Antibody Fv variants against the Gnk2-homologous domain of cysteine-rich repeat secretory protein 59

The target is the Gnk2-homologous domain of cysteine-rich repeat secretory protein 59 from Arabidopsis thaliana.

Target sequence: HMDTFCIDSSRNTTGNTTYNKNLNTMLSTFRNQSSIVNNYNLTTGLASDTVYGMFLCTGDVNITTCNNCVKNATIEIVKNCTNHREAIIYYIDCMVRYSDKFF

Starting Fv, with heavy chain (HC) and light chain (LC) each numbered sequentially: VH: EVQLVQSGAEVKKPGASVKVSCKASGYTFTSRLMHWVRQAPGQGLEWIGGINPNTGNPYYRRKFQGRVTMTADTSTSTVYMELSSLRSEDTAVYYCARDRGFYISDEEPDDYWGQGTLVTVSS VL: DVQVTQSPSSLSASVGDRVTITCRSSQSLDFFGVRNFLSWYLHKPGKAPQLLIYDVSNRLSGVPDRFSGSGSGTDFTLTISSLQPEDFATYYCLQDLFFRWTFGQGTKVEIK

This is the structural model for those sequences.
Amino acid sequence: HMDTFCIDSSRNTTGNTTYNKNLNTMLSTFRNQSSIVNNYNLTTGLASDTVYGMFLCTGDVNITTCNNCVKNATIEIVKNCTNHREAIIYYIDCMVRYSDKFF
Amino acid sequence: EVQLVQSGAEVKKPGASVKVSCKASGYTFTSRLMHWVRQAPGQGLEWIGGINPNTGNPYYRRKFQGRVTMTADTSTSTVYMELSSLRSEDTAVYYCARDRGFYISDEEPDDYWGQGTLVTVSS
Amino acid sequence: DVQVTQSPSSLSASVGDRVTITCRSSQSLDFFGVRNFLSWYLHKPGKAPQLLIYDVSNRLSGVPDRFSGSGSGTDFTLTISSLQPEDFATYYCLQDLFFRWTFGQGTKVEIK
Repeated sequence: HMDTFCIDSSRNTTGNTTYNKNLNTMLSTFRNQSSIVNNYNLTTGLASDTVYGMFLCTGDVNITTCNNCVKNATIEIVKNCTNHREAIIYYIDCMVRYSDKFF
Repeated sequence: EVQLVQSGAEVKKPGASVKVSCKASGYTFTSRLMHWVRQAPGQGLEWIGGINPNTGNPYYRRKFQGRVTMTADTSTSTVYMELSSLRSEDTAVYYCARDRGFYISDEEPDDYWGQGTLVTVSS
Repeated sequence: DVQVTQSPSSLSASVGDRVTITCRSSQSLDFFGVRNFLSWYLHKPGKAPQLLIYDVSNRLSGVPDRFSGSGSGTDFTLTISSLQPEDFATYYCLQDLFFRWTFGQGTKVEIK
């Protein structure tokens, strides 16, 4: 991967299993949707447990490359940014972002 | 205050290499990517590539792949761009520029560039 | 790589004129509820490039009101409503999707 940004101001997710479940639902949806589309946004959860997110693949990659990139990105973003409420990961072929703030 | 200070002008012969430095201060060096851009006489701005100073991972425009190497030294907060197999068309002013980062919607991006380094390639 | 084509390559204008510069990308730079990945820069000889407009239409603080940006998807426009003597420079659009920068080829605005 190219880079991961864990947003430090968002480091208050320890023990919030509902937010983490909503995030995991979102990332699983991205893995499925990237086999069909090259960009997608989603909101999961309600109220203070709401997660906003997106993935985007470069316009010059095919859908198989996009899907493989998003699968890797969605796994690595949670590994690298454990318990962060906002994070962004970049690969050469795609990006994934999630946040507790609308963007 | 954020500052990007580049090394001085260079004169090189065709076939040689040049290494330009960009020393950063006034912020956490590893928190932002650094880009390199050049402008040859009579030409437009041309992105060469960039580097993540936290991981050391570079990424290059295809045109320069194989001739450019970018590195970062966290102990001195300095990024380097080395261009090899120089030709006369590599004569340009070379700039480092900090990536504007990921901002929250209420905040402006910042705009920090080095002063530029003239590299002249002449036979 | 995302390609960016800027038009015109140069123009001649007088102080007080309205000028319009266009930029077209090979890929949409507009994503639902996310940033727009297009900016406009001014460049004068001997100086580093200066950011004028970010995210298509937002003026950076200190940039005069005569500069405005617009557009969506793949088509973008920089407008200078009343050209001033200090505005004679070369202007570039920049896309910055995925850390990979692409400048347009530039538009040189010259005094008529």

All structures and binding outcomes here are computed predictions, and none has been checked by experiment.

The first variant combines HC Leu33 to Lys, HC Tyr59 to Trp and LC Phe99 to Leu, and is predicted to impair binding. In the starting design, LC Phe99 rests against target Asp3, Phe5 and Tyr90, while the two HC residues only graze the target. Losing that ring may matter, but the variant cannot be placed reliably on the target, so the cause is unresolved. The starting design is kept.

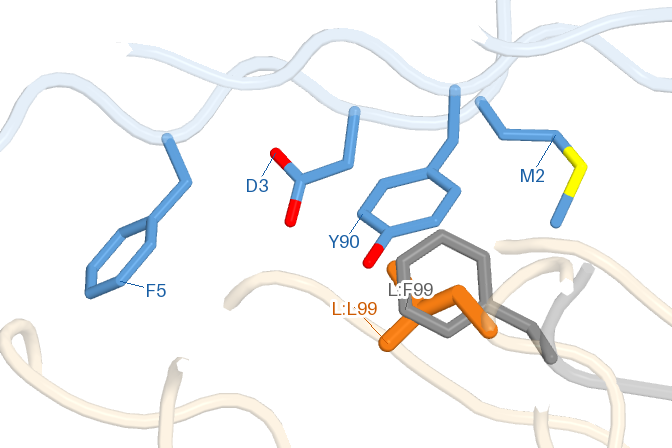
LC Phe99 to Leu, with the old side chain in gray, the new one in orange and target Met2, Asp3, Phe5 and Tyr90 in blue. The close-ups each come from a single predicted structure, whose polar contacts are dashed; only those that persist from model to model count as bonds in the text.

Together, HC Asn52 to Leu, HC Phe102 to Thr and LC Gly33 to Trp are predicted to be neutral and are not adopted. The binder shifts on the target. HC Leu52 gives up a hydrogen bond to target Asp3 and lies against Met2, while HC Thr102 meets target Phe5 instead of Ile88 and Tyr90. LC Trp33 adds a backbone hydrogen bond to target Arg97. The gains and losses appear to offset one another.

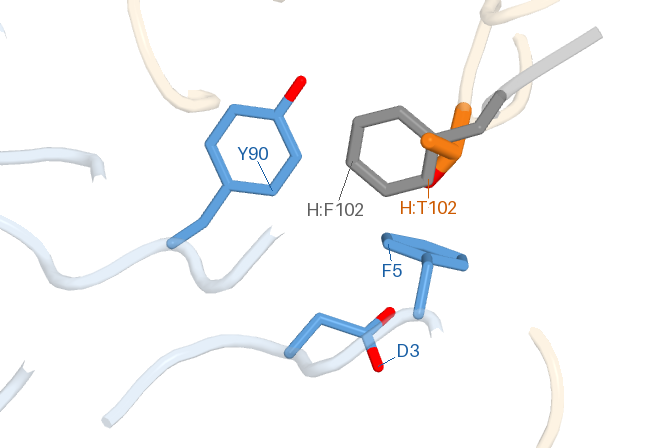
HC Phe102 to Thr near target Asp3, Phe5 and Tyr90, with the old binder laid onto the new pose.

With HC Glu107 to Tyr, predicted affinity is slightly lower, and the starting design stays. The glutamate has no consistent contact with the target, and the variant's position is uncertain, so contacts do not explain the decline.

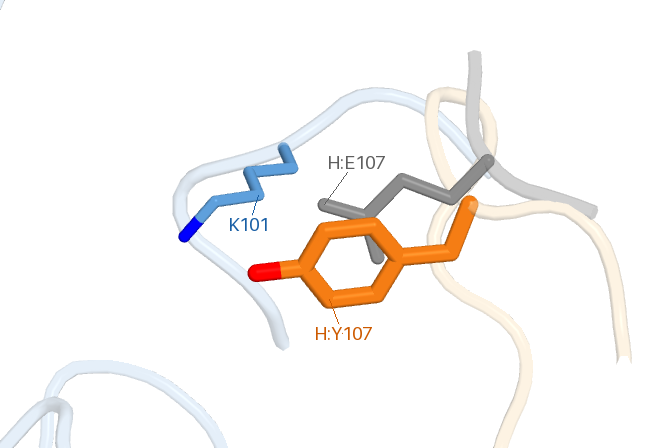
HC Glu107 to Tyr near target Lys101, with the old binder laid onto the new pose.

A variant with HC Phe102 to Met, LC Phe32 to Tyr and LC Phe99 to Val leaves predicted binding about unchanged and is set aside. HC Met102 loses the contacts with target Ile88 and Tyr90, and the smaller LC Val99 retains only target Tyr90. In possible compensation, LC Tyr32 settles against target Asn41, and HC Tyr103 and HC Ile104 cover target Tyr90 and Phe5, respectively.

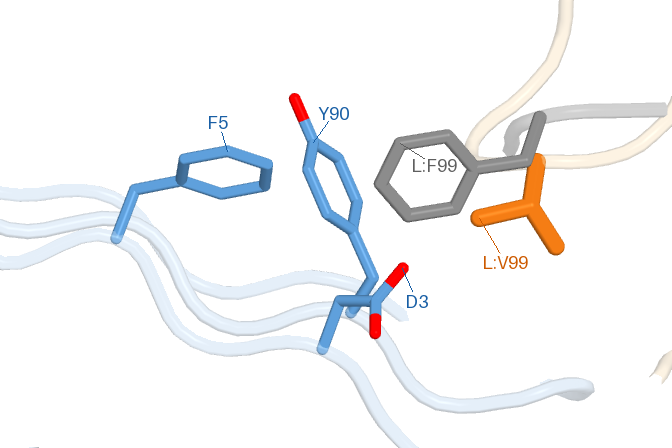
LC Phe99 to Val beside target Asp3, Phe5 and Tyr90.

Pairing HC Leu33 to Ile with HC Ile104 to Ser is predicted to boost binding greatly. HC Ile33 sits against target Phe5, which the leucine only brushed. In CDR-H3, HC Ser104 meets target Lys101, where the isoleucine had no stable partner. Its neighbors also engage: HC Tyr103 makes a backbone hydrogen bond to target Arg97, and HC Ser105 bonds to the backbone of target Phe102. LC hydrogen bonds to target Gly59 and Asp60 are lost. The small serine may let the loop approach more closely, although neither mutation is tested alone. Both are carried forward in the best design so far.

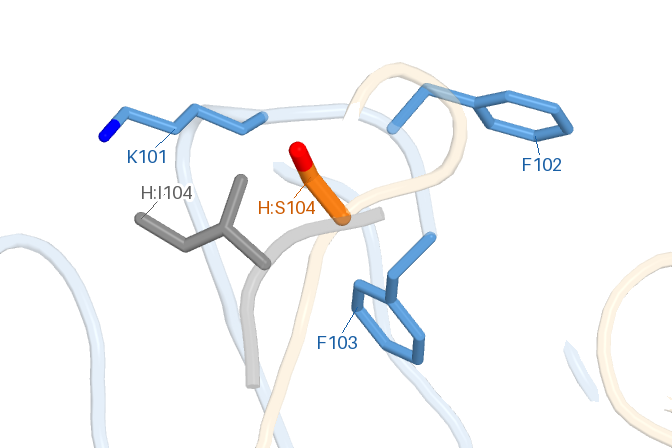
HC Ile104 to Ser beside target Lys101, Phe102 and Phe103.

Adding HC Ser105 to Lys, LC Phe32 to Ala and LC Asn58 to Arg is predicted to improve binding slightly, and all three are retained. HC Lys105 loses the serine's side-chain hydrogen bond but keeps the backbone pairing with target Phe102, and its longer chain reaches target Phe103. LC Ala32 forms backbone hydrogen bonds to target Asn39 and Asn41, perhaps because removing the ring lets CDR-L1 approach that strand. LC Arg58, like the asparagine before it, makes no lasting contact.

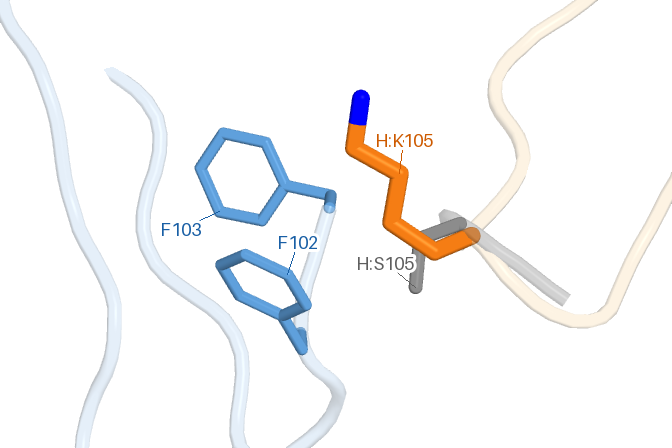
HC Ser105 to Lys beside target Phe102 and Phe103.

HC Asn57 to Asp makes the design far less likely to bind, by the model. In the best design so far, this CDR-H2 asparagine hydrogen-bonds to target Asp3 and the backbone of target Met2. Aspartate has nearly the same shape, but lacks the amide's hydrogen-bond donor and places a negative charge near target Asp3. Those bonds disappear, as does the one from HC Thr55 to target Asp3. Repulsion and lost hydrogen bonding probably both contribute, and the asparagine stays.

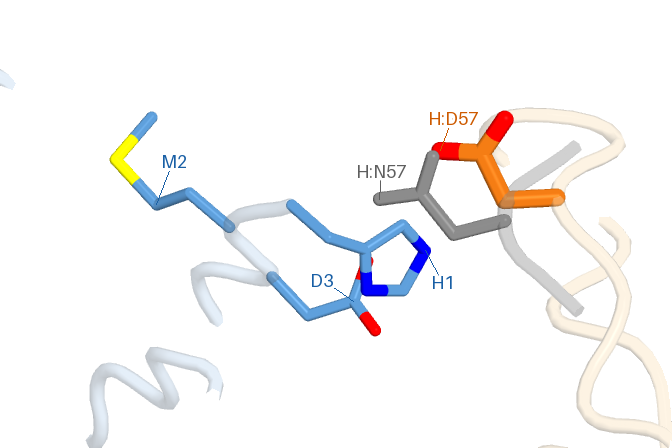
HC Asn57 to Asp beside target His1, Met2 and Asp3.

HC Lys105 to Met is predicted to be neutral, so lysine remains. Methionine preserves both the backbone bond to target Phe102 and the packing against target Phe102 and Phe103. This suggests that the position works through its main chain and the nonpolar part of its side chain, with little need for a positive charge.

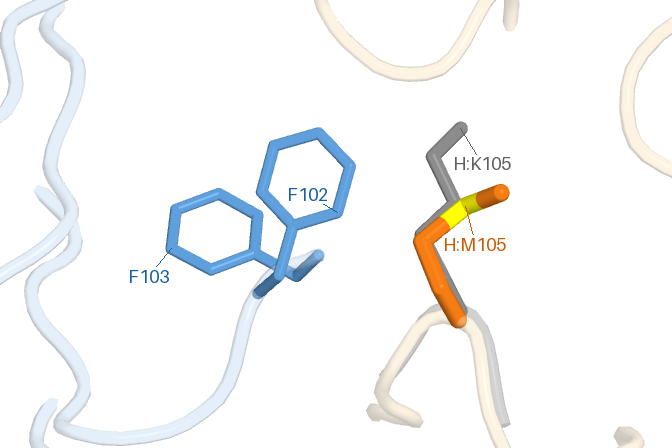
HC Lys105 to Met beside target Phe102 and Phe103.

Predicted affinity is much lower for the combination of HC Ile33 to Met, HC Asn52 to Arg and LC Phe99 to Trp. Locally the new contacts look favorable: HC Arg52 forms a salt bridge with target Asp3, and all three residues touch target Phe5. However, HC Thr55 loses its bond to target Asp3, and HC Asn57 loses contacts with target His1 and Met2. The larger side chains may disturb the polar network around the target's N-terminus. None is kept.

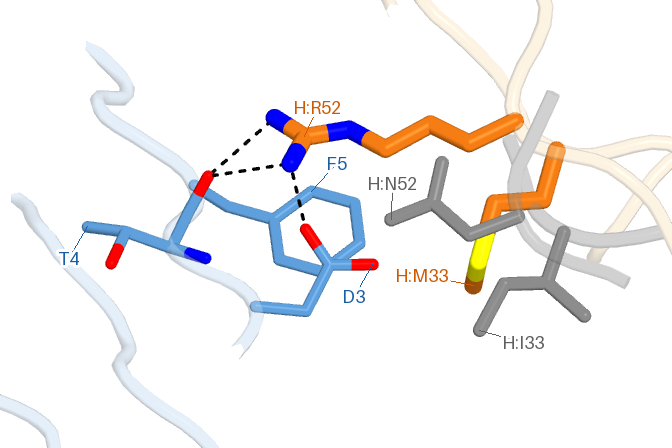
HC Asn52 to Arg and HC Ile33 to Met beside target Asp3, Thr4 and Phe5.

LC Phe31 to Leu is predicted to be slightly beneficial and joins the best design so far. Phenylalanine contacts target Asn39 and Leu56, whereas leucine contacts only Leu56. An aliphatic side chain seems sufficient for this hydrophobic spot, but no new contact accounts for the gain.

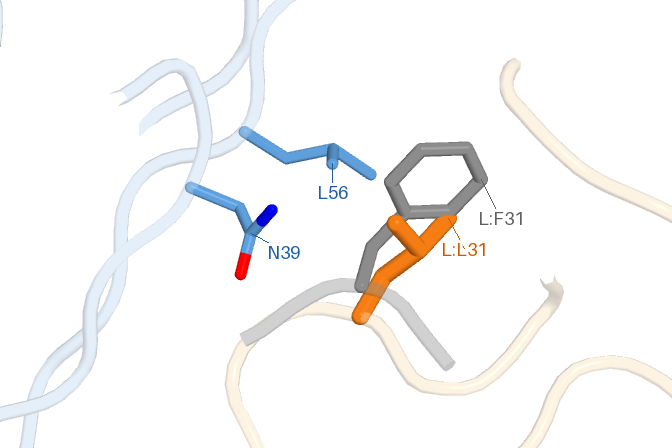
LC Phe31 to Leu beside target Asn39 and Leu56.

Combining HC Asn57 to Asp, LC Leu31 to Tyr and LC Ala32 to Gly is predicted to diminish binding sharply, and the variant is dropped. HC Asp57 again replaces hydrogen bonds with a like charge near target Asp3. LC Tyr31 stays on target Leu56, but LC Gly32 loses the backbone bonds to target Asn39 and Asn41, and LC Arg35 comes close to the similarly positive target Arg97. Given its effect alone, the aspartate could explain much of the decline.

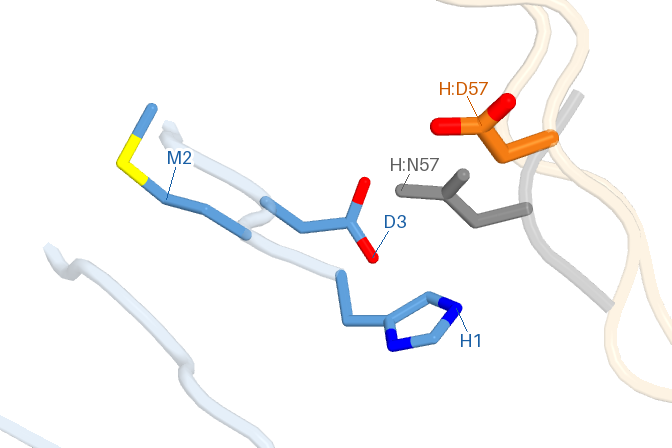
HC Asn57 to Asp, shown with target His1, Met2 and Asp3.

With HC Asn57 to Lys and HC Lys105 to Leu, the model finds binding far less likely, and neither mutation is retained. HC Leu105 keeps the contacts of the lysine it replaces. HC Lys57 touches target His1, but loses the asparagine's hydrogen bonds and forms no salt bridge with target Asp3. LC Ala32 also loses its bond to target Asn41. Although the mutations are not separated, the result suggests that an opposite charge cannot replace a well-placed amide at HC position 57.

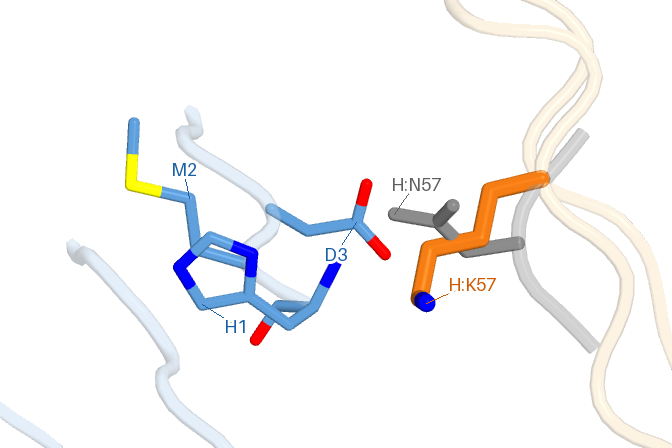
HC Asn57 to Lys beside target His1, Met2 and Asp3.

The set HC Lys105 to Glu, LC Asp30 to Glu and LC Phe99 to Tyr is predicted to impair binding strongly. HC Glu105 keeps its backbone bond but no longer reaches target Phe103, and LC Glu30 only skims target Asn39. LC Tyr99 gains a hydrogen bond to target Asp3, while HC Asn57 loses its packing there and its bond to target Met2. The added hydrogen bond apparently does not make up for these losses, and the best design so far is unchanged.

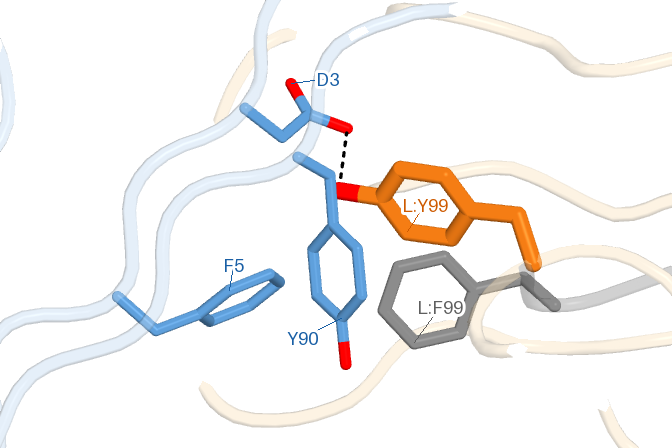
LC Phe99 to Tyr beside target Asp3, Phe5 and Tyr90.

A variant carrying HC Glu107 to Tyr, LC Leu31 to Phe and LC Phe99 to Tyr has far lower predicted affinity and is discarded. HC Tyr107 reaches target Ile7 and Ser9, LC Phe31 remains on target Leu56, and LC Tyr99 bonds to target Asp3 but leaves Phe5. The whole binder shifts, separating HC Ile33 from target Phe5 and HC Asn52 from target Asp3. The new contacts seem to be a poor exchange for these central ones.

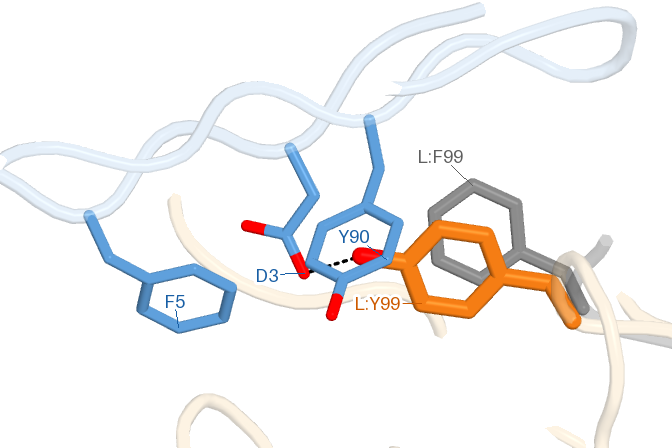
LC Phe99 to Tyr near target Asp3, Phe5 and Tyr90, with the old binder laid onto the new pose.

On its own, LC Phe99 to Tyr is predicted to be deleterious. The ring still lies against target Phe5 and Tyr90, but the hydroxyl gains no hydrogen bond to the target. Elsewhere, HC Asn57 loses its bond to the backbone of target Met2, and HC Ser104 leaves target Lys101. The extra polar group may fit poorly here and unsettle other contacts, so phenylalanine stays.

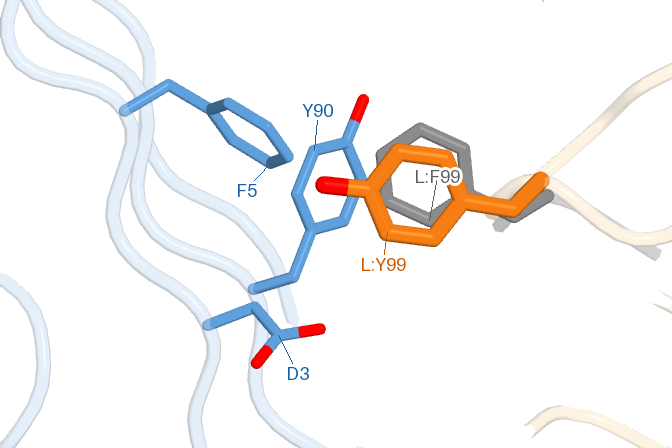
LC Phe99 to Tyr, shown with target Asp3, Phe5 and Tyr90.

HC Lys105 to Val with LC Leu31 to Arg lowers predicted affinity and is not adopted. HC Val105 preserves the lysine's contacts. LC Arg31 keeps target Leu56, touches Asn39 and bonds to the backbone of target Cys57, but neighboring LC Ala32 loses its bond to target Asn41 and its contact with Met54. A disturbed CDR-L1 is a plausible cause, though the valine cannot be excluded.

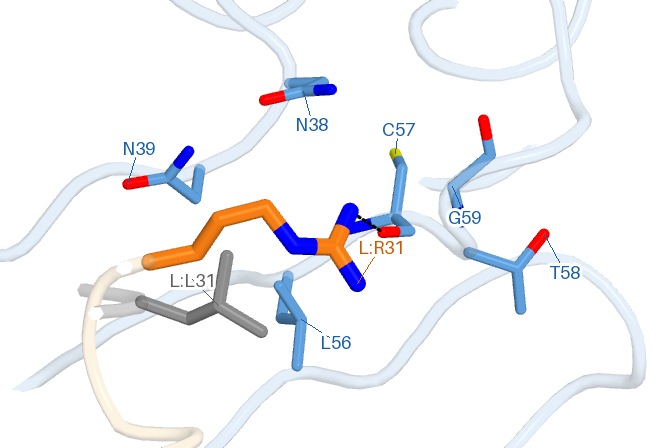
LC Leu31 to Arg beside target Asn39, Leu56 and Cys57.

The best design overall differs from the start by HC Ile33, Ser104 and Lys105 and LC Leu31, Ala32 and Arg58. Its interface is modelled with confidence, and its predicted binding is far better than that of the starting design.

Final sequence: VH: EVQLVQSGAEVKKPGASVKVSCKASGYTFTSRIMHWVRQAPGQGLEWIGGINPNTGNPYYRRKFQGRVTMTADTSTSTVYMELSSLRSEDTAVYYCARDRGFYSKDEEPDDYWGQGTLVTVSS VL: DVQVTQSPSSLSASVGDRVTITCRSSQSLDLAGVRNFLSWYLHKPGKAPQLLIYDVSRRLSGVPDRFSGSGSGTDFTLTISSLQPEDFATYYCLQDLFFRWTFGQGTKVEIK

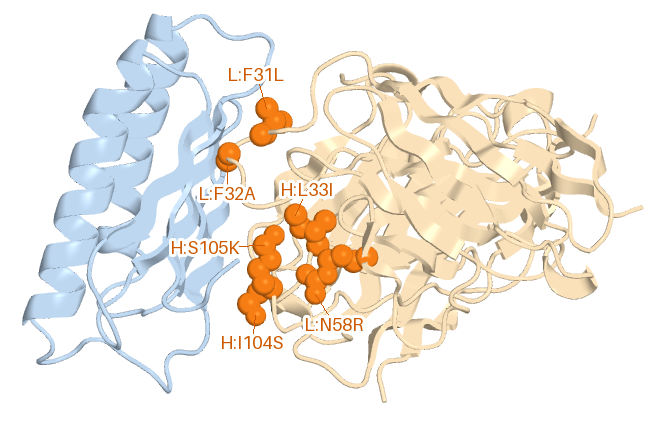
The final complex, with the target in pale blue, the binder in pale orange and side chains that differ from the start as orange spheres.

The predictions favor a binder that covers the target's strands with hydrophobic side chains. HC Ile33, HC Phe102 and LC Phe99 gather around target Phe5, with both rings also meeting target Tyr90. LC Phe98 spans target Leu56 to Thr58, Tyr90, Cys94 and Met95, although it is never varied, and LC Leu31 adds cover on target Leu56. Around target Asp3, the preference is for neutral hydrogen-bonding groups, supplied by HC Asn52, Thr55, Asn57 and Tyr59.

Small residues at HC 104 and LC 32 accompany backbone hydrogen bonds from their loops to the target, and HC 105 accepts lysine or methionine against target Phe102 and Phe103. The predictions disfavor aspartate and probably lysine at HC 57, tyrosine at LC 99, and combinations of larger side chains that gain contacts at the expense of the network around target His1, Met2 and Asp3.